Student: The target is the Piso0_001636 protein from the yeast Pichia sorbitophila, and the sequence shown may be just one domain of it. The binder is a nanobody, with residues numbered sequentially along the chain.
Target sequence: MQESNRFSGKLSKEQVMQNLTDYNAWSSVEEHEACIQGKPTVILTGIPPKKLVGSDQEKQLEWVVPLDIARGELDVGEINCWFSEIERISGHRPGRITLGTQNDDSTIVYYFVHDGIVKPQRN
Starting nanobody: QVQLQESGGGLVQAGGSLRLSCAVSGITFSNYNFYWYRQAPGKQRELVAIILPAGIKFYADSAKGRFTISRDNTKNTVYLQMDNLKPEDTAVYYCNAYNNYGDYWGQGTQVTVSS

This is the structural model for those sequences.
């Protein structure tokens, strides 16, 4: 199929935005310019139609990082940069982010990633 | 009861290898992200490696090329293979399981690397 020639993961941000709005019914999906390890990039925000976690607030804003996982091994330092950039943009360092991961087949899978720099949380 | 039990730590000479294990019970293992952290005396705890349910892996710069995180869904166990160990790798290593409904920690296992 020639759809692979348009490289459906070509701009992971656009695919994640469409998936959030059109397929998952998120509202207020917005782009934010960021710089991660010296590279310009985009981080997204949006409001899920239902709480992602039972302890969340209603209409809680979620930070979503688009990520093309086909590029191989990933760097923990990049994760810290995502949290730092979100703190710069929003004024608050969130306790978690959502990764919007895309591989070569344009499937998008979402994972929570918690902030790994803070003290460990214990129940 | 959720339990994460680390093992495989110990004393090893520089250049040596250890394999840490984190045996997990009381959760649906395949649904969780797993993390290895370490904490040296007097230092903040630092993230070493992450493995997500789909097998996506993240490594700290200090671990790249030397450490390998893996998971075995049939044994409900996460591993950290540590090769070419250095004295600066000396720390207590902690396993963490995290998803949208749970954040669970093990008690840690000591790794000591002698020069």
């Amino acid at each position: 199929m020639q759809e692979s020639n348009r490289f459906s993961g070509k701009l992971s941000k656009e695919q994640v935005m469409q998936n959030l709005t059109d397929y998952n019914a998120w509202s207020s999906v917005e782009e934010h310019e960021a710089c991660i390890q010296g590279k310009p990039t985009v981080i997204l925000t949006g409001i899920p139609p239902k709480k992602l976690v039972g302890s969340d607030q209603e209409k809680q804003l979620e930070w979503v990082v688009p990520l093309d996982i086909a590029r191989g091994e990933l760097d923990v330092g990049e994760i810290n940069c995502w949290f730092s950039e979100i703190e710069r943009i929003s004024g608050h360092r969130p306790g978690r982010i959502t990764l919007g991961t895309q591989n070569d087949d344009s499937t998008i899978v979402y994972y929570f990633v918690h902030d790994g720099i803070v003290k460990p949380q214990r129940n | 009861q959720v339990q994460l039990q680390e093992s495989g730590g110990g004393l090893v000479q520089a250049g040596g290898s250890l394999r840490l294990s984190c045996a997990v019970s009381g959760i649906t293992f395949s649904n969780y992200n797993f993390y290895w952290y370490r904490q040296a005396p007097g230092k903040q705890r630092e993230l070493v490696a992450i493995i997500l349910p789909a097998g996506i892996k993240f490594y700290a710069d200090s671990a790249k090329g030397r450490f390998t995180i893996s998971r075995d869904n049939t044994k409900n166990t996460v591993y950290l293979q540590m090769d070419n160990l250095k004295p600066e790798d000396t720390a207590v290593y902690y396993c963490n399981a995290y998803n949208n409904y749970g954040d669970y920690w093990g008690q840690g296992t000591q790794v000591t690397v002698s020069s």
Where does the nanobody sit?

Tutor: On a largely greasy face of the target. A strand supplies Tyr111, Phe112, Val113 and His114, a helix supplies Val76, Ile79 and Trp82, and a nearby loop adds Leu74 and two acids, Glu73 and Asp75. In the starting design, the binder's Phe58 packs on the target's Leu74, Ile79 and Trp82, while its Leu52, Pro53, Ala54 and Ile56 all lie against the target's Tyr111. The binder's Lys64 forms a salt bridge with the target's Asp75, and its Asn33 side chain hydrogen-bonds to the backbone of the target's Phe112. The structures and the outcomes we discuss are a model's computations, not measurements, so whether any design truly binds is unknown.

Student: The first candidate is Leu52 to Gln, in CDR2. What does that do?

Tutor: Leu52 packs on the target's Tyr111. The swap is predicted to destabilize the complex strongly, and the model no longer settles on a trustworthy placement for Gln52. A likely reason is polarity: glutamine brings an amide to a spot where leucine offered only hydrocarbon. The starting design remains the best design so far.

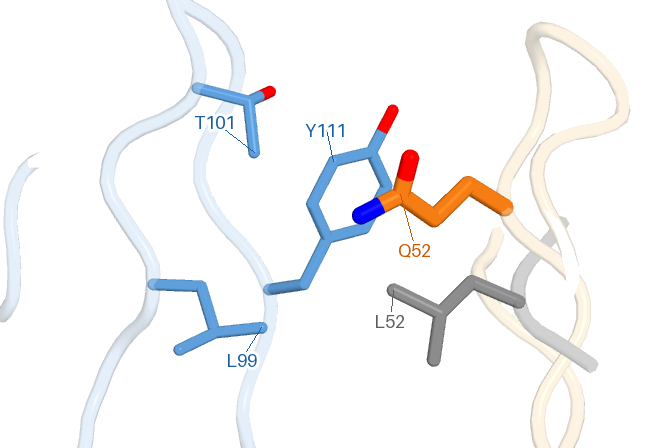
Close-up of Leu52 to Gln, old side chain gray and new one orange, with the target's Leu99, Thr101 and Tyr111 in blue. Only one of the repeated predictions is pictured each time, with dashes for its possible hydrogen bonds; the description keeps to bonds found in a majority of the models.

Student: What about Leu52 to Gly, which removes the side chain altogether?

Tutor: The same packing on the target's Tyr111 is at stake. A strongly destabilized complex is predicted here too, with no reliable position for Gly52. Glycine has no side chain to pack, which probably matters. The best design so far keeps Leu52.

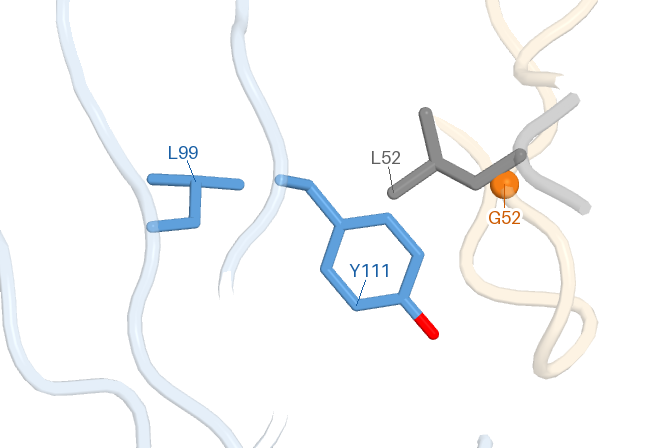
Close-up of Leu52 to Gly, with the target's Leu99 and Tyr111.

Student: And Leu52 to Trp, which goes larger?

Tutor: Leucine's contact is again the target's Tyr111. This candidate, too, is predicted to destabilize the complex by a wide margin, and the model cannot place Trp52 with confidence. Tryptophan is greasy enough, so its bulk is the likelier problem. Leu52 stays.

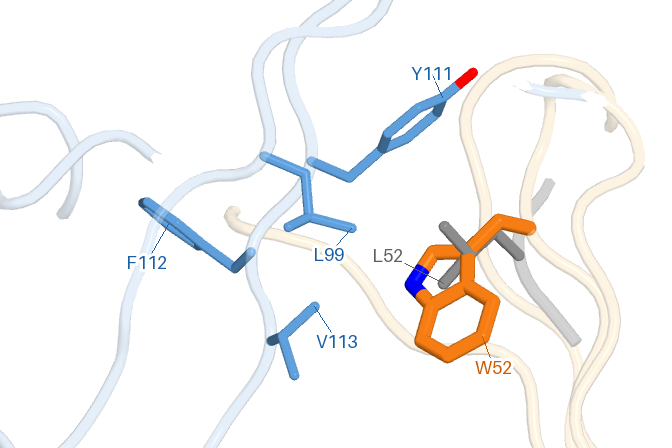
Close-up of Leu52 to Trp, with the target's Leu99, Tyr111, Phe112 and Val113.

Student: The next candidate moves along CDR2: Phe58 to Tyr.

Tutor: Phe58 packs on the target's Leu74, Ile79 and Trp82. Adding one hydroxyl is predicted to destabilize the complex strongly, leaving Tyr58 without a dependable pose. The ring is kept, so the added polar group is a reasonable suspect among such greasy neighbors. The swap is not carried forward.

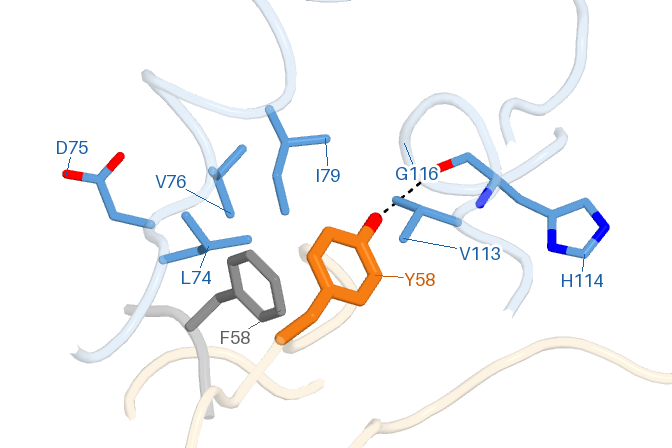
Close-up of Phe58 to Tyr, with the target's Leu74, Asp75, Val76, Ile79, Val113, His114 and Gly116.

Student: Does Phe58 to Ile fare differently, being greasy but not aromatic?

Tutor: It gives up the ring that packs on the target's Leu74, Ile79 and Trp82. The complex is predicted to be strongly destabilized, and Ile58 has no well-defined placement. Isoleucine is nonpolar, so the inference here is that it is too small and lacks the flat aromatic surface. Phe58 stays.

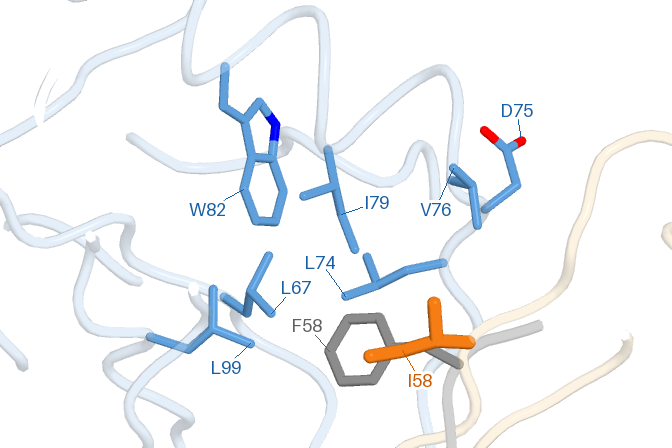
Close-up of Phe58 to Ile, with the target's Leu67, Leu74, Asp75, Val76, Ile79, Trp82 and Leu99.

Student: Now two swaps together: Ile50 to Leu and Leu52 to Ala.

Tutor: Ile50 only grazes the target's Ile79, while Leu52 packs on the target's Tyr111. Together the swaps are predicted to destabilize the complex strongly, with neither new residue confidently placed. Alanine's smaller side chain may contribute, but nothing separates the two effects. Neither swap is kept.

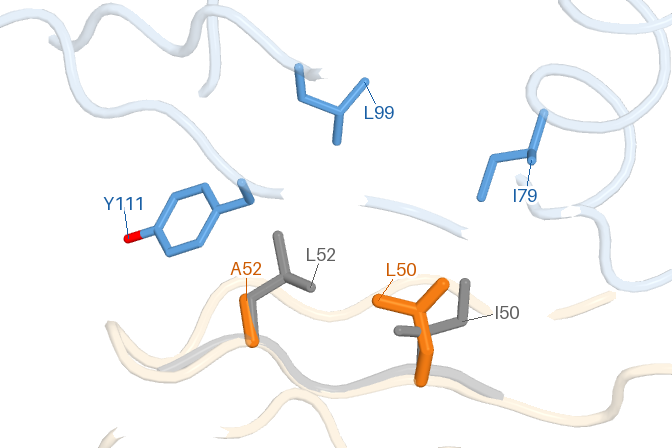
Close-up of Ile50 to Leu and Leu52 to Ala, laid onto the earlier design's pose, with the target's Ile79, Leu99 and Tyr111.

Student: Back at position 58, what about Phe58 to Val?

Tutor: The target's Leu74, Ile79 and Trp82 are the partners once more. Strong destabilization of the complex is predicted, and the model finds no convincing pose for Val58. Like isoleucine, valine is greasy but smaller than phenylalanine and has no ring, which probably leaves the pocket underfilled. The best design so far is unchanged.

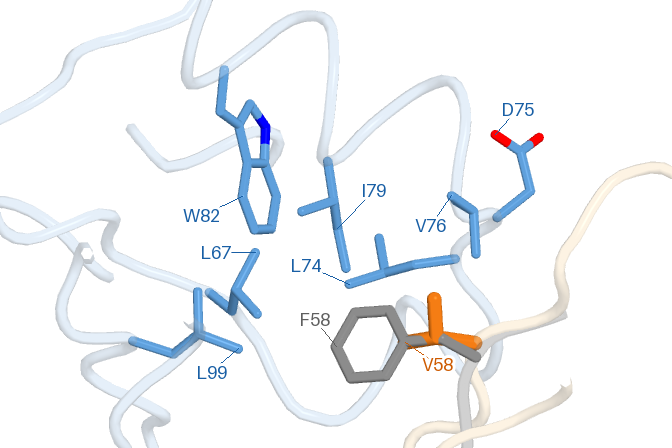
Close-up of Phe58 to Val, with the target's Leu67, Leu74, Asp75, Val76, Ile79, Trp82 and Leu99.

Student: Next comes CDR3, with Asn100 to Pro.

Tutor: Asn100 packs on the target's Val53 and Phe112. This swap is predicted to stabilize the complex, and it becomes part of the best design so far. Pro100 keeps both contacts. Elsewhere, the binder's Tyr35 side chain gains a hydrogen bond to the backbone of the target's His114, and Tyr98 now packs on Phe112. Perhaps a nonpolar residue simply suits those two greasy neighbors better than asparagine's amide.

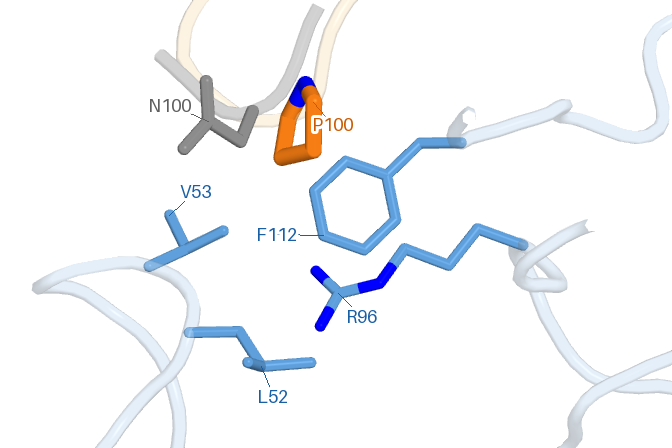
Close-up of Asn100 to Pro, with the target's Leu52, Val53, Arg96 and Phe112.

Student: With Pro100 in place, the next candidate is Phe58 to Trp.

Tutor: In this design Phe58 reaches further, packing on the target's Leu67, Leu74, Asp75, Val76, Ile79, Trp82 and Leu99. Even so, the swap is predicted to destabilize the complex strongly, and Trp58 has no settled position. It is aromatic but larger, so a lack of spare room is the plausible explanation. Phe58 and Pro100 both remain.

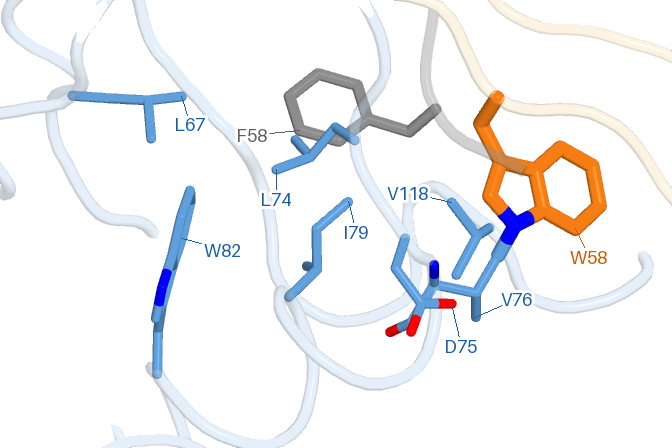
Close-up of Phe58 to Trp, with the target's Leu67, Leu74, Asp75, Val76, Ile79, Trp82 and Val118.

Student: And Asp103 to Leu, further along CDR3?

Tutor: Asp103 makes only slight contact with the target's His114. Replacing it is predicted to stabilize the complex, so Leu103 joins Pro100 in the best design so far. Leu103 packs on the target's His114 and Gln121, probably because it offers more greasy surface than a charged aspartate. There are costs: the backbone hydrogen bond between the binder's Lys57 and the target's Leu74 disappears, as does one from Asn96 to His114. Tyr35 now bonds to the side chain of His114 rather than its backbone.

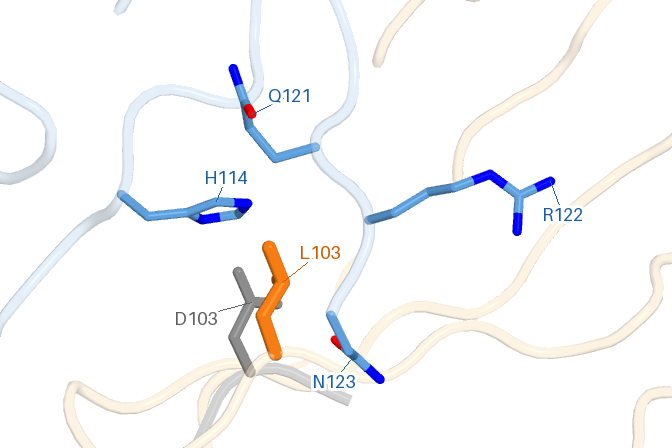
Close-up of Asp103 to Leu, with the target's His114, Gln121, Arg122 and Asn123.

Student: The following candidate pairs Tyr35 to Phe with Ala54 to Gly.

Tutor: Tyr35 packs on and hydrogen-bonds to the target's His114, and Ala54 packs on the target's Tyr111. The pair is predicted to destabilize the complex strongly, with no firm placement for either residue. Phenylalanine cannot make tyrosine's side-chain hydrogen bond and glycine has less to pack, but the blame cannot be divided between them. Tyr35 and Ala54 stay.

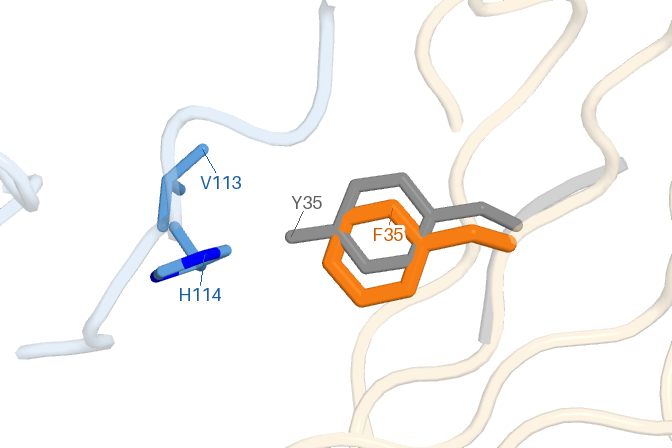
Close-up of Tyr35 to Phe, with the target's Val113 and His114.

Student: Another pair: Tyr98 to Trp with Tyr101 to Asp, both in CDR3.

Tutor: Tyr98 packs on the target's Phe112, Val113 and His114, and Tyr101 packs on Val53. Together, the swaps are predicted to stabilize the complex, and both are carried forward. Trp98 keeps its partners and adds the target's Arg96, which fits its larger aromatic surface. Asp101 merely grazes Val53. The binder's Leu52 gains packing on Val113, while Leu103 loses its packing on His114. How much each swap contributes is unknown.

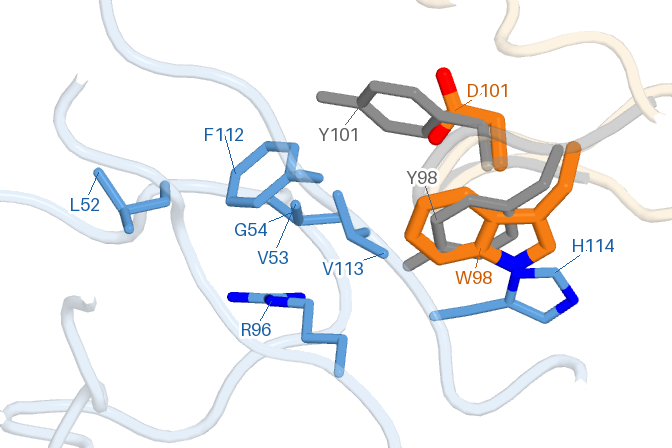
Close-up of Tyr98 to Trp and Tyr101 to Asp, with the target's Leu52, Val53, Gly54, Arg96, Phe112, Val113 and His114.

Student: Position 35 again, this time Tyr35 to Gln alone.

Tutor: Tyr35 still packs on and hydrogen-bonds to the target's His114. The prediction is a more stable complex, and Gln35 enters the best design so far. Yet Gln35 only packs on His114; the hydrogen bond is gone, and so is the binder's Ile50 packing on Val76. The listed contacts do not explain the gain.

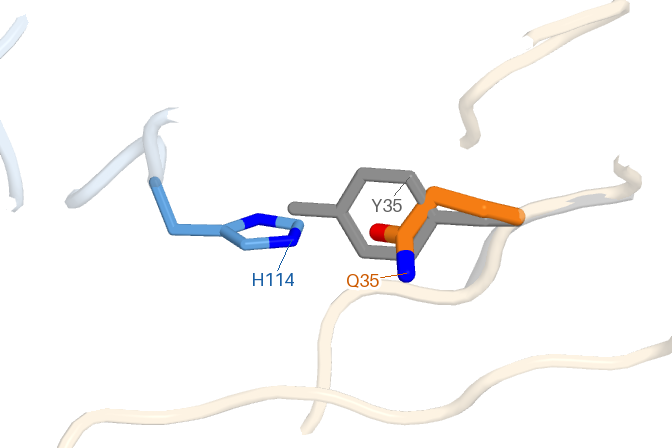
Close-up of Tyr35 to Gln, with the target's His114.

Student: Leu52 to Trp now returns in this altered design. Does the new setting matter?

Tutor: Leu52 now packs on the target's Val113 as well as Tyr111. The complex is again predicted to be strongly destabilized, and Trp52 lacks a reliable pose. The changes made since have not created a tolerance for tryptophan's bulk, it seems. Leu52 is retained.

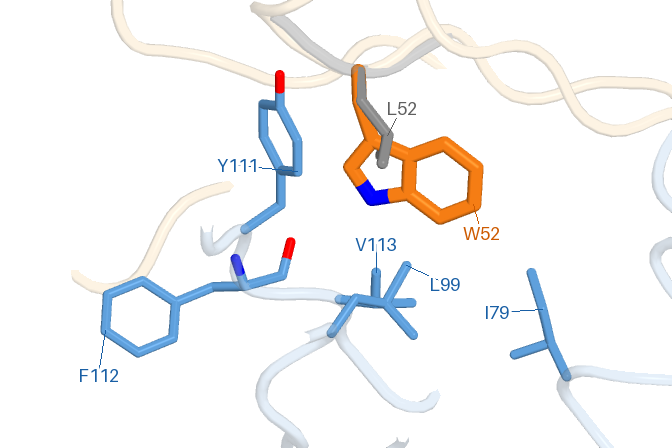
Close-up of Leu52 to Trp, laid onto the earlier design's pose, with the target's Ile79, Leu99, Tyr111, Phe112 and Val113.

Student: Then Asn33 to Glu together with Trp98 to Lys.

Tutor: Asn33 hydrogen-bonds through its side chain to the backbone of the target's Phe112, and Trp98 packs on the target's Arg96, Phe112, Val113 and His114. Making both swaps is predicted to destabilize the complex strongly, and the model is unsure where either residue goes. Lysine would bring positive charge near Arg96, a plausible penalty, but the effects cannot be separated. Asn33 and Trp98 stay.

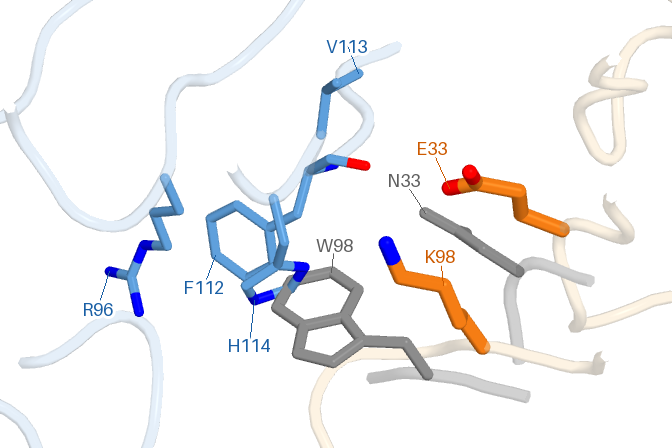
Close-up of Trp98 to Lys and Asn33 to Glu, with the target's Arg96, Phe112, Val113 and His114.

Student: What does Phe58 to His do?

Tutor: Phe58 packs on the target's Leu74, Asp75, Val76, Ile79, Trp82 and Leu99. Histidine is predicted to destabilize the complex strongly, with no dependable placement. It has a ring, but a smaller and more polar one, which probably suits these mostly greasy partners poorly. The best design so far holds.

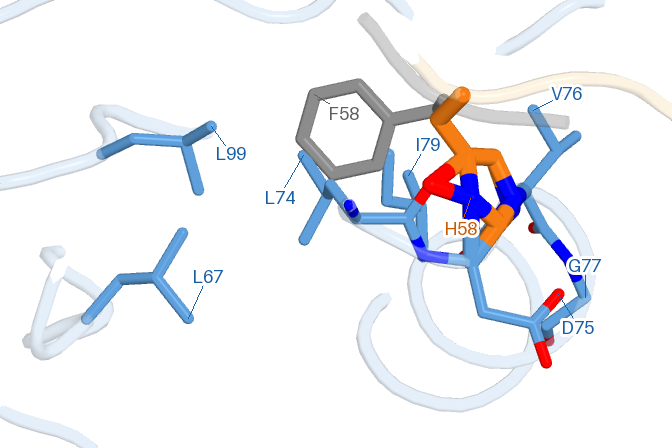
Close-up of Phe58 to His, with the target's Leu67, Leu74, Asp75, Val76, Gly77, Ile79 and Leu99.

Student: Next door is Lys57 to Gly.

Tutor: Lys57 has only a marginal contact with the target's Leu74. Nevertheless, strong destabilization of the complex is predicted. Gly57 has no lasting contact with the target, and losses appear elsewhere: Gln35 packing on His114, Leu52 packing on Val113, and a hydrogen bond from the binder's Tyr37 side chain to the backbone of Gly116. Ile50 regains packing on Val76. Lys57's own slight contact does not explain so large an effect. Lys57 is kept.

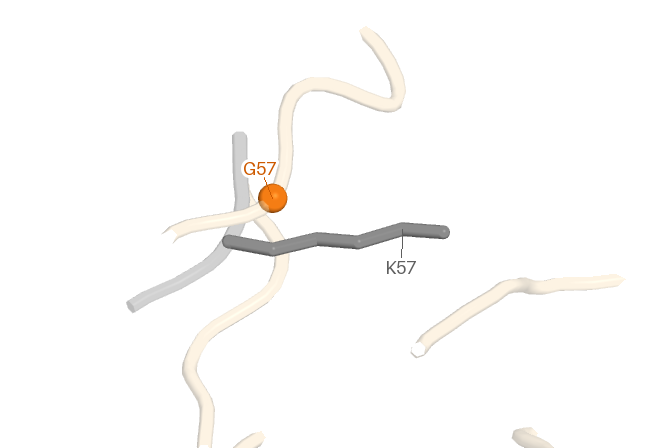
Close-up of Lys57 to Gly, with no target residue close enough to be drawn.

Student: And Phe58 to His combined with Tyr59 to Phe?

Tutor: Phe58 has the same six partners as before, while Tyr59 packs on the target's Glu73 and makes backbone hydrogen bonds with Leu74 and Val76. The pair is predicted to destabilize the complex strongly, and neither residue is placed with confidence. Phe58 to His alone already has that outcome, so this says little about Tyr59. Both original residues stay.

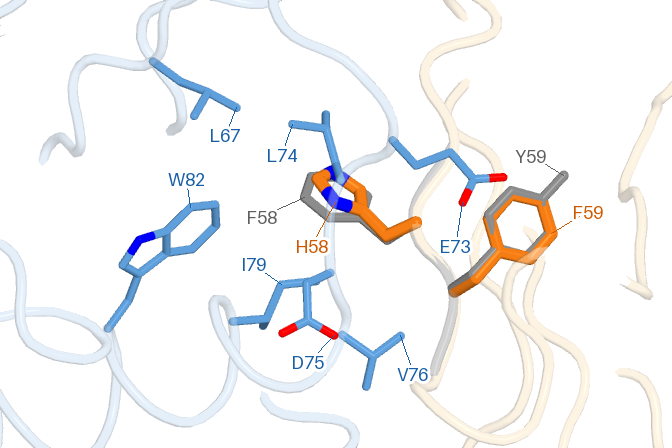
Close-up of Phe58 to His and Tyr59 to Phe, laid onto the earlier design's pose, with the target's Leu67, Glu73, Leu74, Asp75, Val76, Ile79 and Trp82.

Student: So which design is the overall best?

Tutor: It is the one carrying Gln35, Trp98, Pro100, Asp101 and Leu103, and its complex is predicted to be far more stable than the starting one.
Best design overall: QVQLQESGGGLVQAGGSLRLSCAVSGITFSNYNFQWYRQAPGKQRELVAIILPAGIKFYADSAKGRFTISRDNTKNTVYLQMDNLKPEDTAVYYCNAWNPDGLYWGQGTQVTVSS

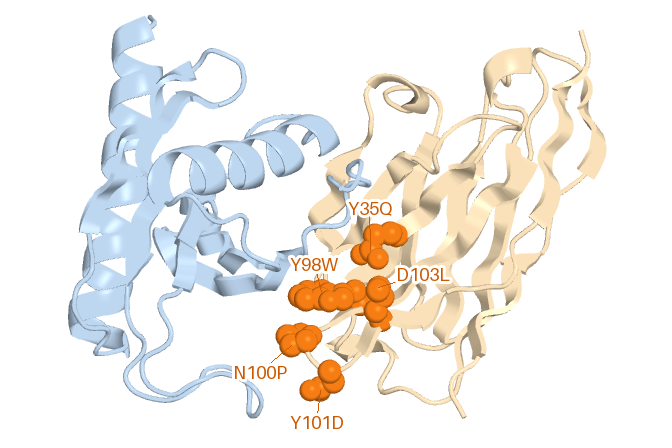
The whole final complex, target pale blue and binder pale orange, with the side chains that differ from the start as orange spheres.

Student: What, then, does this target want from a binder?

Tutor: The predictions favor a greasy CDR2 that fits closely. Position 58 wants phenylalanine against the target's Leu74, Val76, Ile79, Trp82 and Leu99; smaller, larger and more polar replacements all fare far worse. Position 52 wants leucine against Tyr111: glutamine, glycine and tryptophan are each strongly disfavored, and alanine is too, though only tested alongside a change at Ile50. Lys57 is also worth keeping, for reasons the contacts leave unclear.

In CDR3, proline at 100 suits Val53 and Phe112, and leucine is favored over aspartate at 103, although its packing on His114 does not persist. A broad aromatic at 98 looks useful across Arg96, Phe112, Val113 and His114, but tryptophan arrived together with Asp101, so the credit is shared. Lysine there is a doubtful choice, tested only with Glu33.

At position 35, glutamine is favored over tyrosine; phenylalanine remains unresolved because it came with Gly54. Asn33, which bonds to the backbone of Phe112, and Lys64, which pairs with Asp75, are sensible to retain, though neither was tested alone. Above all, avoid polar groups or poorly fitting sizes at 52 and 58.